A nanobody against a bacterial nucleoside-diphosphate kinase

Our starting design is a nanobody of 122 residues that lies against helices and loops of a nucleoside-diphosphate kinase from Alphaproteobacteria, using its framework as well as its CDR loops. Everything said here about binding, structures and outcomes alike, comes from computed predictions rather than measurements.

The target sequence, which may be one domain of the protein, is: MSVAFRREDDDAHKEPEYELPIPVGPNLVTERGLELIAGKEAELKAAMAQARDEEARKKLAREHRYWATQHATAQIAEAPAEGEAGIGSRVTIRRNGRTQSFRIVGHDEADPAAELLAFTAPLARAVMGAMAGELVDFGGQAESVEILSVD

The starting nanobody is: EVQLVESGGGVVQPGGSLRLSCAASGFTDDDPQMYWYRQAAGIERELIASISFEGLSLYVDSVKGRFTISRDNSENTMYLQMNSLRAEDTGLYYCARAELPDPADHDATLYWGQGTLVTVSS

Backbone model:
Amino acid sequence: MSVAFRREDDDAHKEPEYELPIPVGPNLVTERGLELIAGKEAELKAAMAQARDEEARKKLAREHRYWATQHATAQIAEAPAEGEAGIGSRVTIRRNGRTQSFRIVGHDEADPAAELLAFTAPLARAVMGAMAGELVDFGGQAESVEILSVD
Amino acid sequence: EVQLVESGGGVVQPGGSLRLSCAASGFTDDDPQMYWYRQAAGIERELIASISFEGLSLYVDSVKGRFTISRDNSENTMYLQMNSLRAEDTGLYYCARAELPDPADHDATLYWGQGTLVTVSS
């Protein structure tokens, strides 16, 4: 979401700073995800305490409000049933002849480069609850993803 | 002393409407965002709607088009108009709001109300 039109050094052309949007829905996390969120909140709180420039402080406060909210609302996801994909699972799939693996995590833990996929991402939603050997729909194509393993 | 008080919950039939209110007191004038959360029995609490001080609103898909969040900054009050209610809307509805509690101390704190119960039953 762009917030770009309220902060200007010439009239109205400089991008304004907006509040970071909180993801709607439940804030489900792994235990590691809760630690990361708490750490980010603490880092920003410390930086705010040391900031001397009002503009820098406002930017830090905006970021801090996001992470404070995520920390206060985080709920550690229940462990999935054995063999079923859920938050915390590592899922290996086959699609279009290619094998892919990822771990399903909370919104703030996502990092595709580290094979960490948010539980709200389309592929994670498609495999949620599935077991090894199942075929699931994805991308508008029936039975296009095969679940190879769930760990 | 900061306080959030929800009201307006009750029992309605499917298809009915309710209007929830969240009265805020003891807060400073710097109101970044306000939120409505919902928690049904046996499921996780979820953010269903948010509204910025400027009135920008977001909704979870399950309530889009049926619920409208609004705020009256002069009265420090937020509302949730709930139309076309369904059984799955049954639950405790909480308002929440961030606040910097004092100009010398810089912790942002998320405050919660006690919740107001909405029951949709046929």
């Amino acid at each position: 979401m762009s917030v770009a039109f309220r902060r200007e050094d010439d009239d109205a052309h400089k991008e304004p700073e907006y509040e970071l949007p909180i993801p709607v829905g439940p804030n489900l996390v792994t235990e590691r995800g809760l630690e990361l969120i708490a750490g980010k909140e603490a880092e920003l709180k410390a930086a705010m305490a040391q900031a001397r420039d009002e503009e820098a402080r406002k930017k830090l406060a905006r970021e801090h409000r996001y992470w404070a909210t995520q920390h206060a609302t985080a709920q550690i996801a229940e462990a999935p049933a054995e063999g079923e994909a859920g938050i915390g699972s590592r899922v290996t799939i086959r699609r279009n002849g290619r094998t892919q693996s990822f771990r399903i995590v909370g919104h703030d833990e996502a990092d595709p480069a580290a094979e960490l996929l948010a539980f709200t991402a389309p592929l994670a939603r498609a495999v949620m609850g599935a077991m090894a050997g199942e075929l699931v729909d994805f991308g508008g194509q029936a039975e296009s993803v095969e679940i190879l393993s769930v760990d | 002393e900061v306080q959030l008080v929800e009201s307006g919950g009750g029992v309605v039939q499917p298809g009915g409407s309710l209007r929830l209110s969240c009265a805020a007191s003891g807060f400073t004038d710097d109101d970044p965002q306000m939120y409505w959360y919902r928690q049904a029995a046996g499921i996780e609490r979820e953010l269903i709607a948010s509204i910025s001080f400027e009135g920008l609103s977001l909704y979870v898909d399950s309530v889009k088009g049926r619920f409208t969040i609004s705020r009256d900054n002069s009265e420090n009050t937020m509302y949730l108009q709930m139309n076309s209610l369904r059984a799955e809307d049954t639950g405790l509805y909480y308002c929440a709001r961030a606040e910097l509690p004092d100009p010398a101390d810089h912790d942002a704190t998320l405050y919660w109300g006690q919740g107001t119960l909405v029951t949709v039953s046929s």

Residues are numbered sequentially along each chain, without an antibody scheme. In the binder's framework, E46, L47 and V60 cover the target loop from I22 to P26, Y37 and W112 meet the target's T73, and E44 and R45 engage its Q75. From CDR1, P32, Q33 and Y35 rest on the target's R65, E19 and I22, respectively. In CDR3, L110 lies against the target's T69 and A72, and D107 forms a salt bridge with its K45. Each candidate makes one substitution in the best binder so far, which we call the reference.

We begin in CDR3 with D107F, which is predicted to destabilize the complex severely. The aspartate lies against the target's K45 and pairs with its charge, whereas the phenylalanine variant cannot be placed on the target reliably. The ring may be too bulky here, although this candidate alone cannot separate added bulk from lost charge.

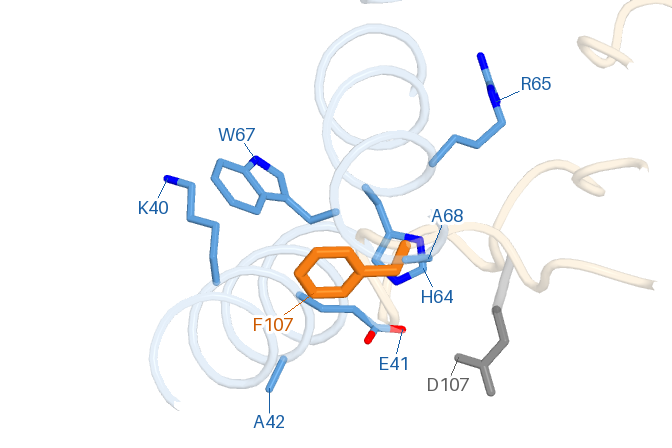
D107F overlaid on the reference pose, with the old side chain in gray, the new one in orange, and target residues including E41, H64 and W67 in blue. These views use one predicted model apiece and draw its polar contacts as dashes; the description keeps to bonds found in a majority of the models.

L56F, in CDR2, leaves the predicted stability of the complex about where it was. Neither leucine nor phenylalanine keeps up a contact with the target, which probably explains why the exchange matters so little. The starting design remains the reference.

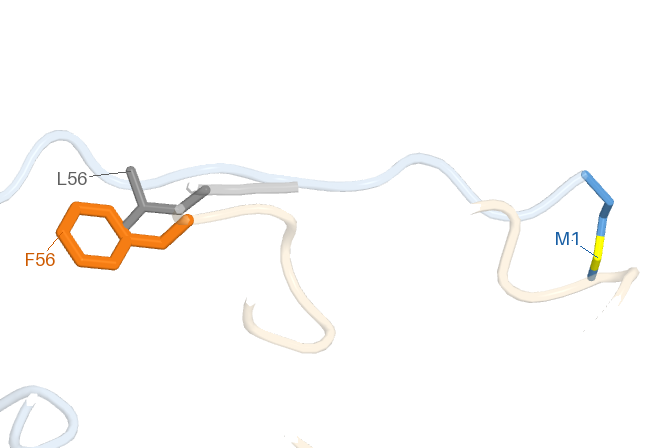
L56F, shown with the target's M1.

Two residues along in CDR2, L58W is predicted to destabilize the complex. The leucine only grazes the target's P21 and V24. Tryptophan lies against V24, G25 and P26, but the binder adopts a different pose. Accommodating the large ring may cost more across the interface than its own packing returns.

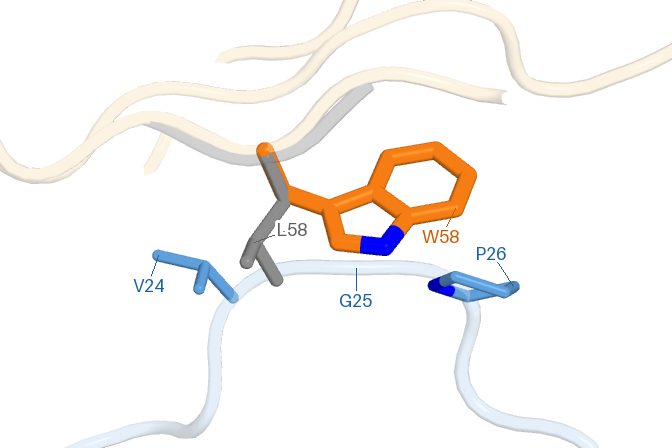
L58W with the target's V24, G25 and P26, the reference binder superimposed on the new pose.

Back in CDR3, we try D107K, and the prediction is a much less stable complex. The salt bridge with the target's K45 gives way to a binder with no dependable placement. Lysine is long and brings a positive charge toward another lysine, so crowding, repulsion or both could be responsible.

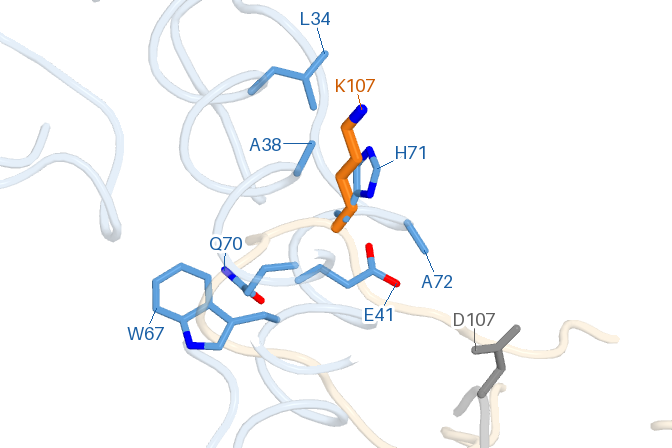
D107K placed on the reference pose, with target residues including E41, W67 and H71.

At the same position, D107Y is predicted to destabilize the complex greatly. Where aspartate pairs with the target's K45, tyrosine leaves the binding arrangement unresolved. Adding a hydroxyl to the ring does not help, and the feature shared by phenylalanine, lysine and tyrosine is size, which suggests limited room.

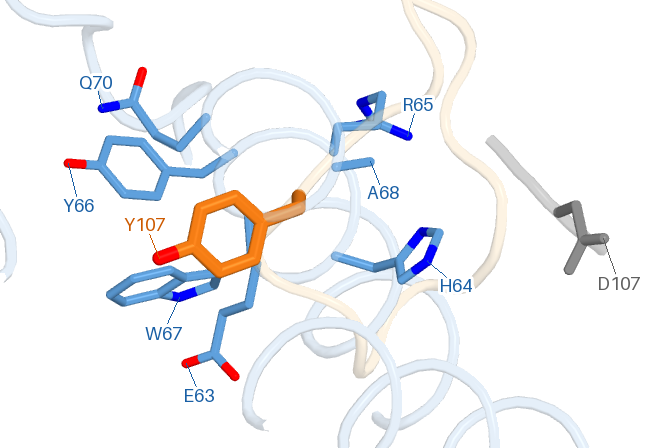
D107Y placed on the reference pose, with target residues including H64, W67 and A68.

Next door in CDR3, H106Y gives a complex that is predicted to be less stable. The histidine has no consistent partner on the target, while tyrosine settles against the target's M48 and A49. That looks like reasonable hydrophobic packing, so the contacts do not explain the setback. We keep the histidine.

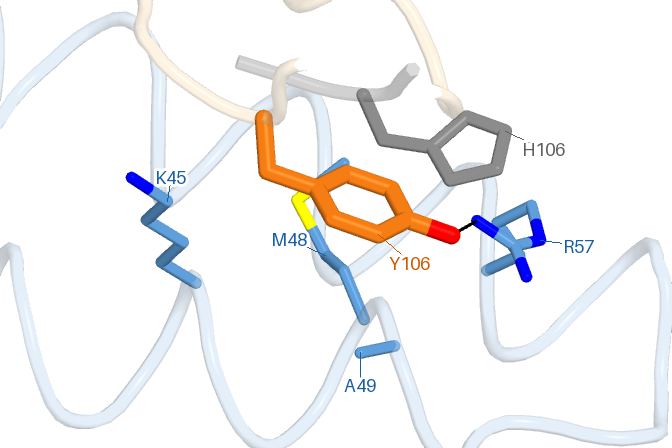
H106Y, shown with the target's K45, M48, A49 and R57.

With A108R, also in CDR3, a large destabilization is predicted. The alanine just brushes the target's H64 and A68, and with arginine no trustworthy pose emerges. A methyl group fits easily beside a helix, whereas a long, positive side chain may crowd it and be repelled by the target's nearby R65.

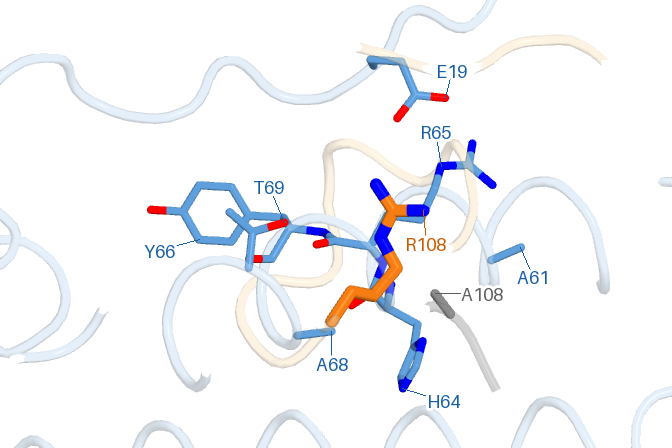
A108R overlaid on the reference pose, with target residues including H64, R65 and A68.

Turning to CDR1, Y35V is predicted to destabilize the complex sharply. Tyrosine rests on the target's I22, and the valine variant has no well-defined position on the target. Valine is hydrophobic too, but it is short and branched, and probably lacks the reach and broad face of the ring.

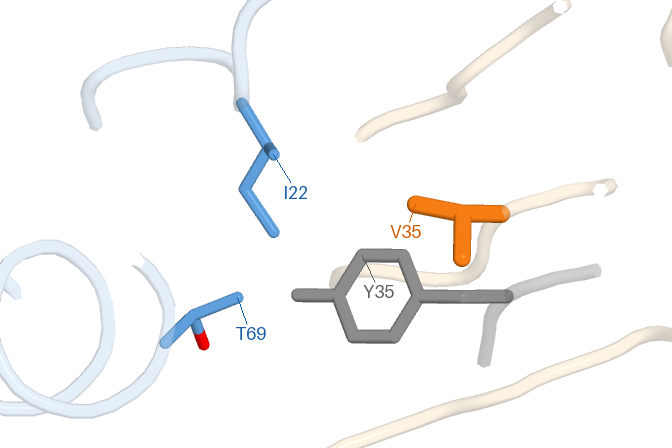
Y35V, shown with the target's I22 and T69.

Near the start of CDR3, A98L is predicted to stabilize the complex. Alanine hardly reaches the target's R65, whereas leucine packs against it. Arginine has a stretch of hydrocarbon beneath its charged tip, and the longer nonpolar side chain plausibly fills the space alongside that stretch. This candidate becomes the reference, and L98 is carried forward.

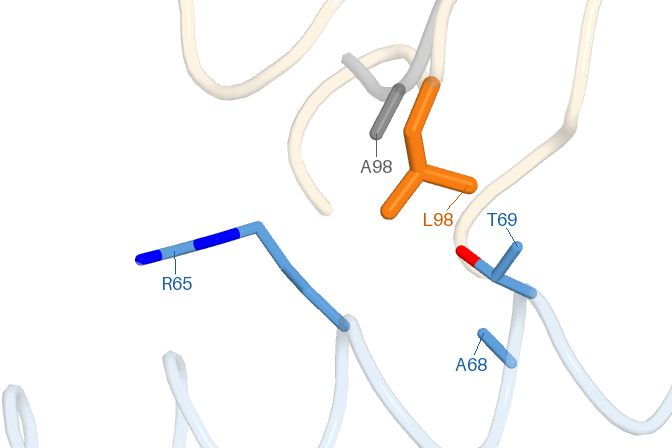
A98L, shown with the target's R65, A68 and T69.

Changing that residue again, L98E is predicted to destabilize the complex heavily. Leucine's packing against the target's R65 is replaced by an uncertain pose. We might expect glutamate to pair with arginine, but the order of leucine, then alanine, then glutamate suggests a sheltered spot where a charge would lose its water without adequate compensation.

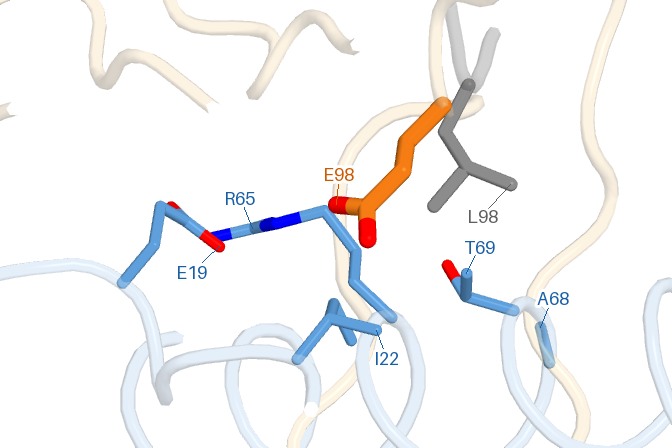
L98E overlaid on the reference pose, with target residues including R65, A68 and T69.

Further along CDR3, D105P brings a steep fall in predicted stability. In the reference, D105 makes a backbone hydrogen bond with the target's K45, and with proline the binder cannot be positioned with confidence. Proline restricts the backbone and lacks an amide hydrogen, so it may prevent the loop from taking the shape that fits.

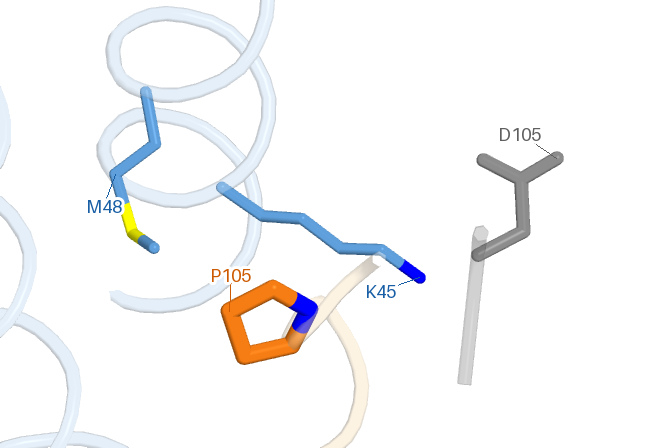
D105P placed on the reference pose, with the target's K45 and M48.

In CDR2, L58A is predicted to destabilize the complex strongly. The leucine makes only glancing contact with the target's P21, I22 and V24, yet trimming it leaves no reliable pose. Such light contacts hardly account for so large an effect, and leucine may also support its neighbors in the binder. Since tryptophan loses ground too, a medium size seems to suit this position.

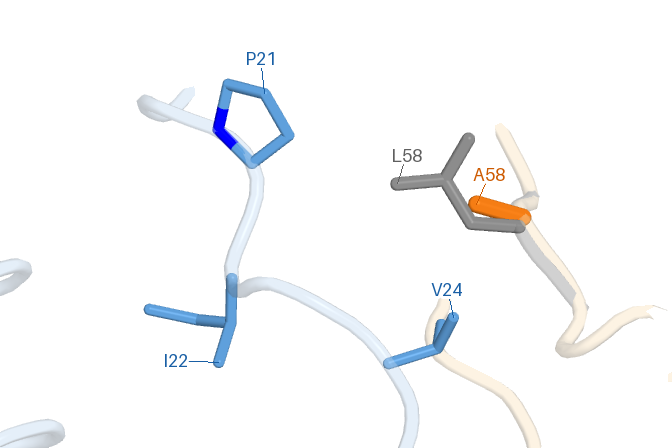
L58A overlaid on the reference pose, with the target's P21, I22 and V24.

For L110Y, toward the end of CDR3, the prediction is a far less stable complex. Leucine sits against the target's A72 in the reference, while the tyrosine variant finds no convincing fit. Packing against an alanine brings a side chain close to the helix itself, where there may be little room for a longer, rigid ring.

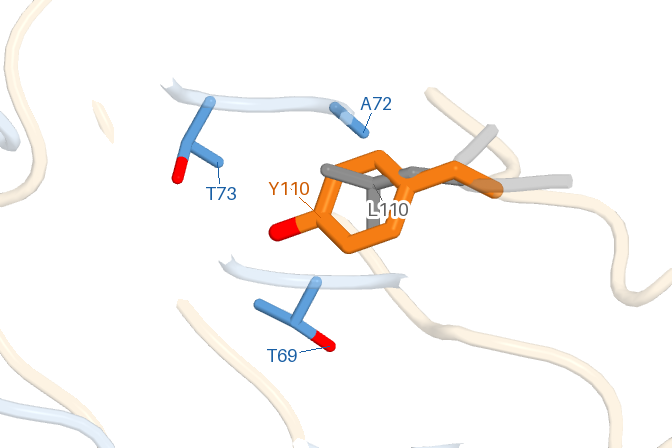
L110Y, shown with the target's T69, A72 and T73.

The CDR1 substitution Q33D is predicted to destabilize the complex by a wide margin. Glutamine lies against the target's E19, and with aspartate the binder's placement becomes doubtful. A neutral amide is a comfortable neighbor for glutamate. Aspartate is shorter and negatively charged, so it probably gives up packing and adds repulsion.

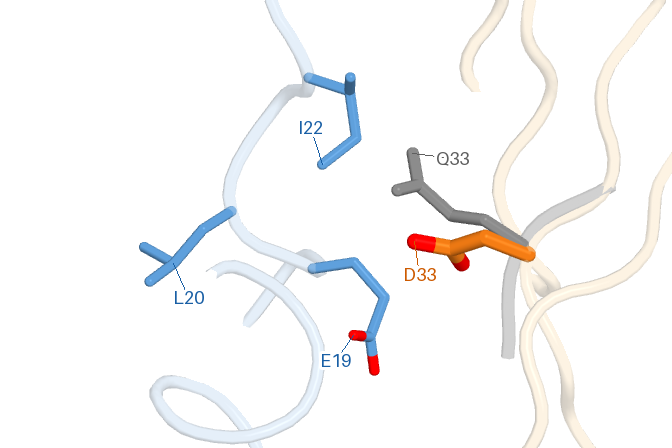
Q33D placed on the reference pose, with the target's E19, L20 and I22.

In CDR3, L100E is predicted to stabilize the complex greatly. Leucine packs against the target's R65, while glutamate instead forms a hydrogen bond with its H64. Elsewhere, the backbone hydrogen bond from the binder's D105 to the target's K45 disappears, evidently an affordable loss. The new bond, together with a negative charge near a basic stretch of helix, may explain the gain. The reference now carries both L98 and E100.

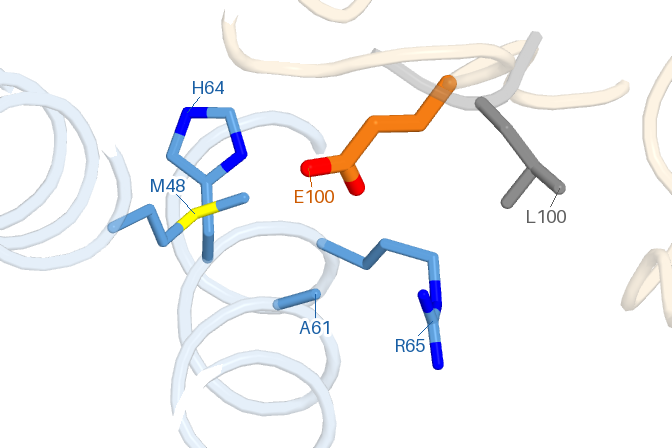
L100E, shown with the target's M48, A61, H64 and R65.

Against this reference, L110M in CDR3 makes no appreciable difference to predicted stability. Leucine contacts the target's A72, and methionine reaches both T69 and A72. A flexible nonpolar chain seems to fit where tyrosine does not, but the added contact brings no clear benefit, so leucine stays.

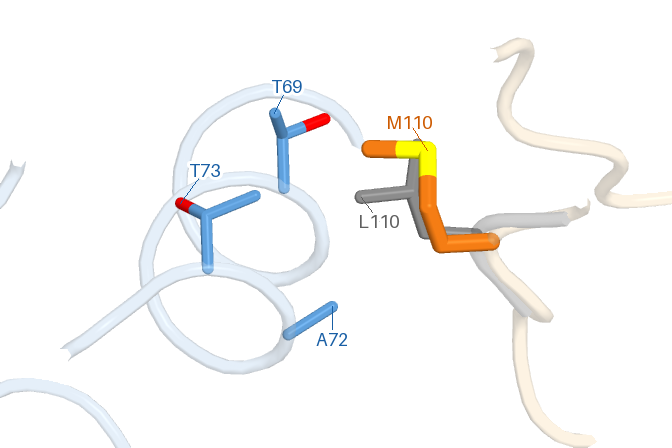
L110M, shown with the target's T69, A72 and T73.

Returning to CDR1, Y35R is predicted to destabilize the complex severely. Tyrosine covers the target's I22, whereas arginine yields no credible binding arrangement. Arginine has the length that valine lacks, but it brings a charge to a hydrophobic partner. Together, the two substitutions suggest that this site needs both reach and a broad nonpolar surface.

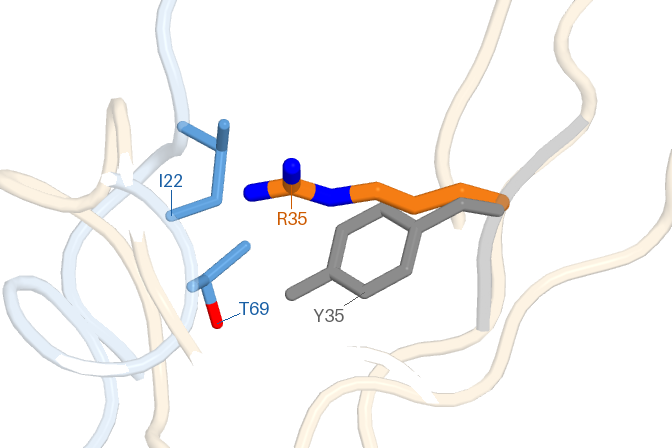
Y35R overlaid on the reference pose, with the target's I22 and T69.

With D107G in CDR3, the complex is predicted to be about as stable as the reference. The salt bridge to the target's K45 goes, and glycine only skims its M48 and H64. The binder's A108 gains a backbone hydrogen bond to H64 and packing against R65, while its E100 loses the hydrogen bond to H64. Glycine may let the loop resettle and trade one set of contacts for another. The salt bridge is thus dispensable, at least with L98 and E100 present, which points toward bulk as a problem in the earlier substitutions here. The reference keeps D107.

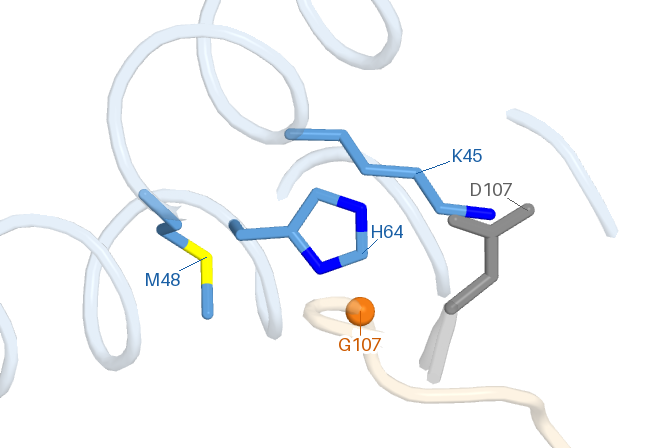
D107G with the target's K45, M48 and H64, the reference binder superimposed on the new pose.

The best design overall is therefore the starting nanobody with A98L and L100E. It is predicted to form a far more stable complex than the start, and its interface is modelled with confidence.

Its sequence is: EVQLVESGGGVVQPGGSLRLSCAASGFTDDDPQMYWYRQAAGIERELIASISFEGLSLYVDSVKGRFTISRDNSENTMYLQMNSLRAEDTGLYYCARLEEPDPADHDATLYWGQGTLVTVSS

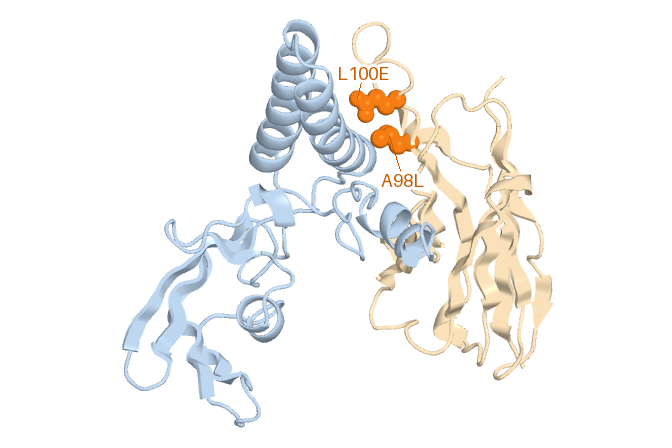
The whole final complex, with the target in pale blue, the binder in pale orange, and the side chains introduced by A98L and L100E as orange spheres.

So what does this target want from a binder? Along the target loop from E19 to P26, the predictions favor a neutral polar side chain at binder position 33 beside E19, an aromatic ring at 35 on I22, and a medium-sized hydrophobic residue at 58, which rests on P21 in the final design. The framework supplies much of the remaining interface through Y37, E44 to L47, V60 and W112, although no candidate tests alternatives there.

Against the target's helices, the predictions favor a CDR3 with leucine at 98, packed against R65 and A68, and glutamate at 100, hydrogen-bonded to H64, while the binder's P103 lies on the target's M48. Binder position 110 suits a nonpolar chain such as leucine or methionine against A72. Positions 107 and 108 do best when small, with aspartate or glycine at the first and alanine at the second.

The changes to avoid in the binder, on these predictions, are large side chains at 107 or 108, tyrosine at 106 or 110, proline at 105, a negative charge at 33 or 98, loss of the ring at 35, and a much larger or smaller residue at 58. Placement matters as much as chemistry: the same change from leucine to glutamate is predicted to destabilize the complex strongly at 98 and to stabilize it strongly at 100.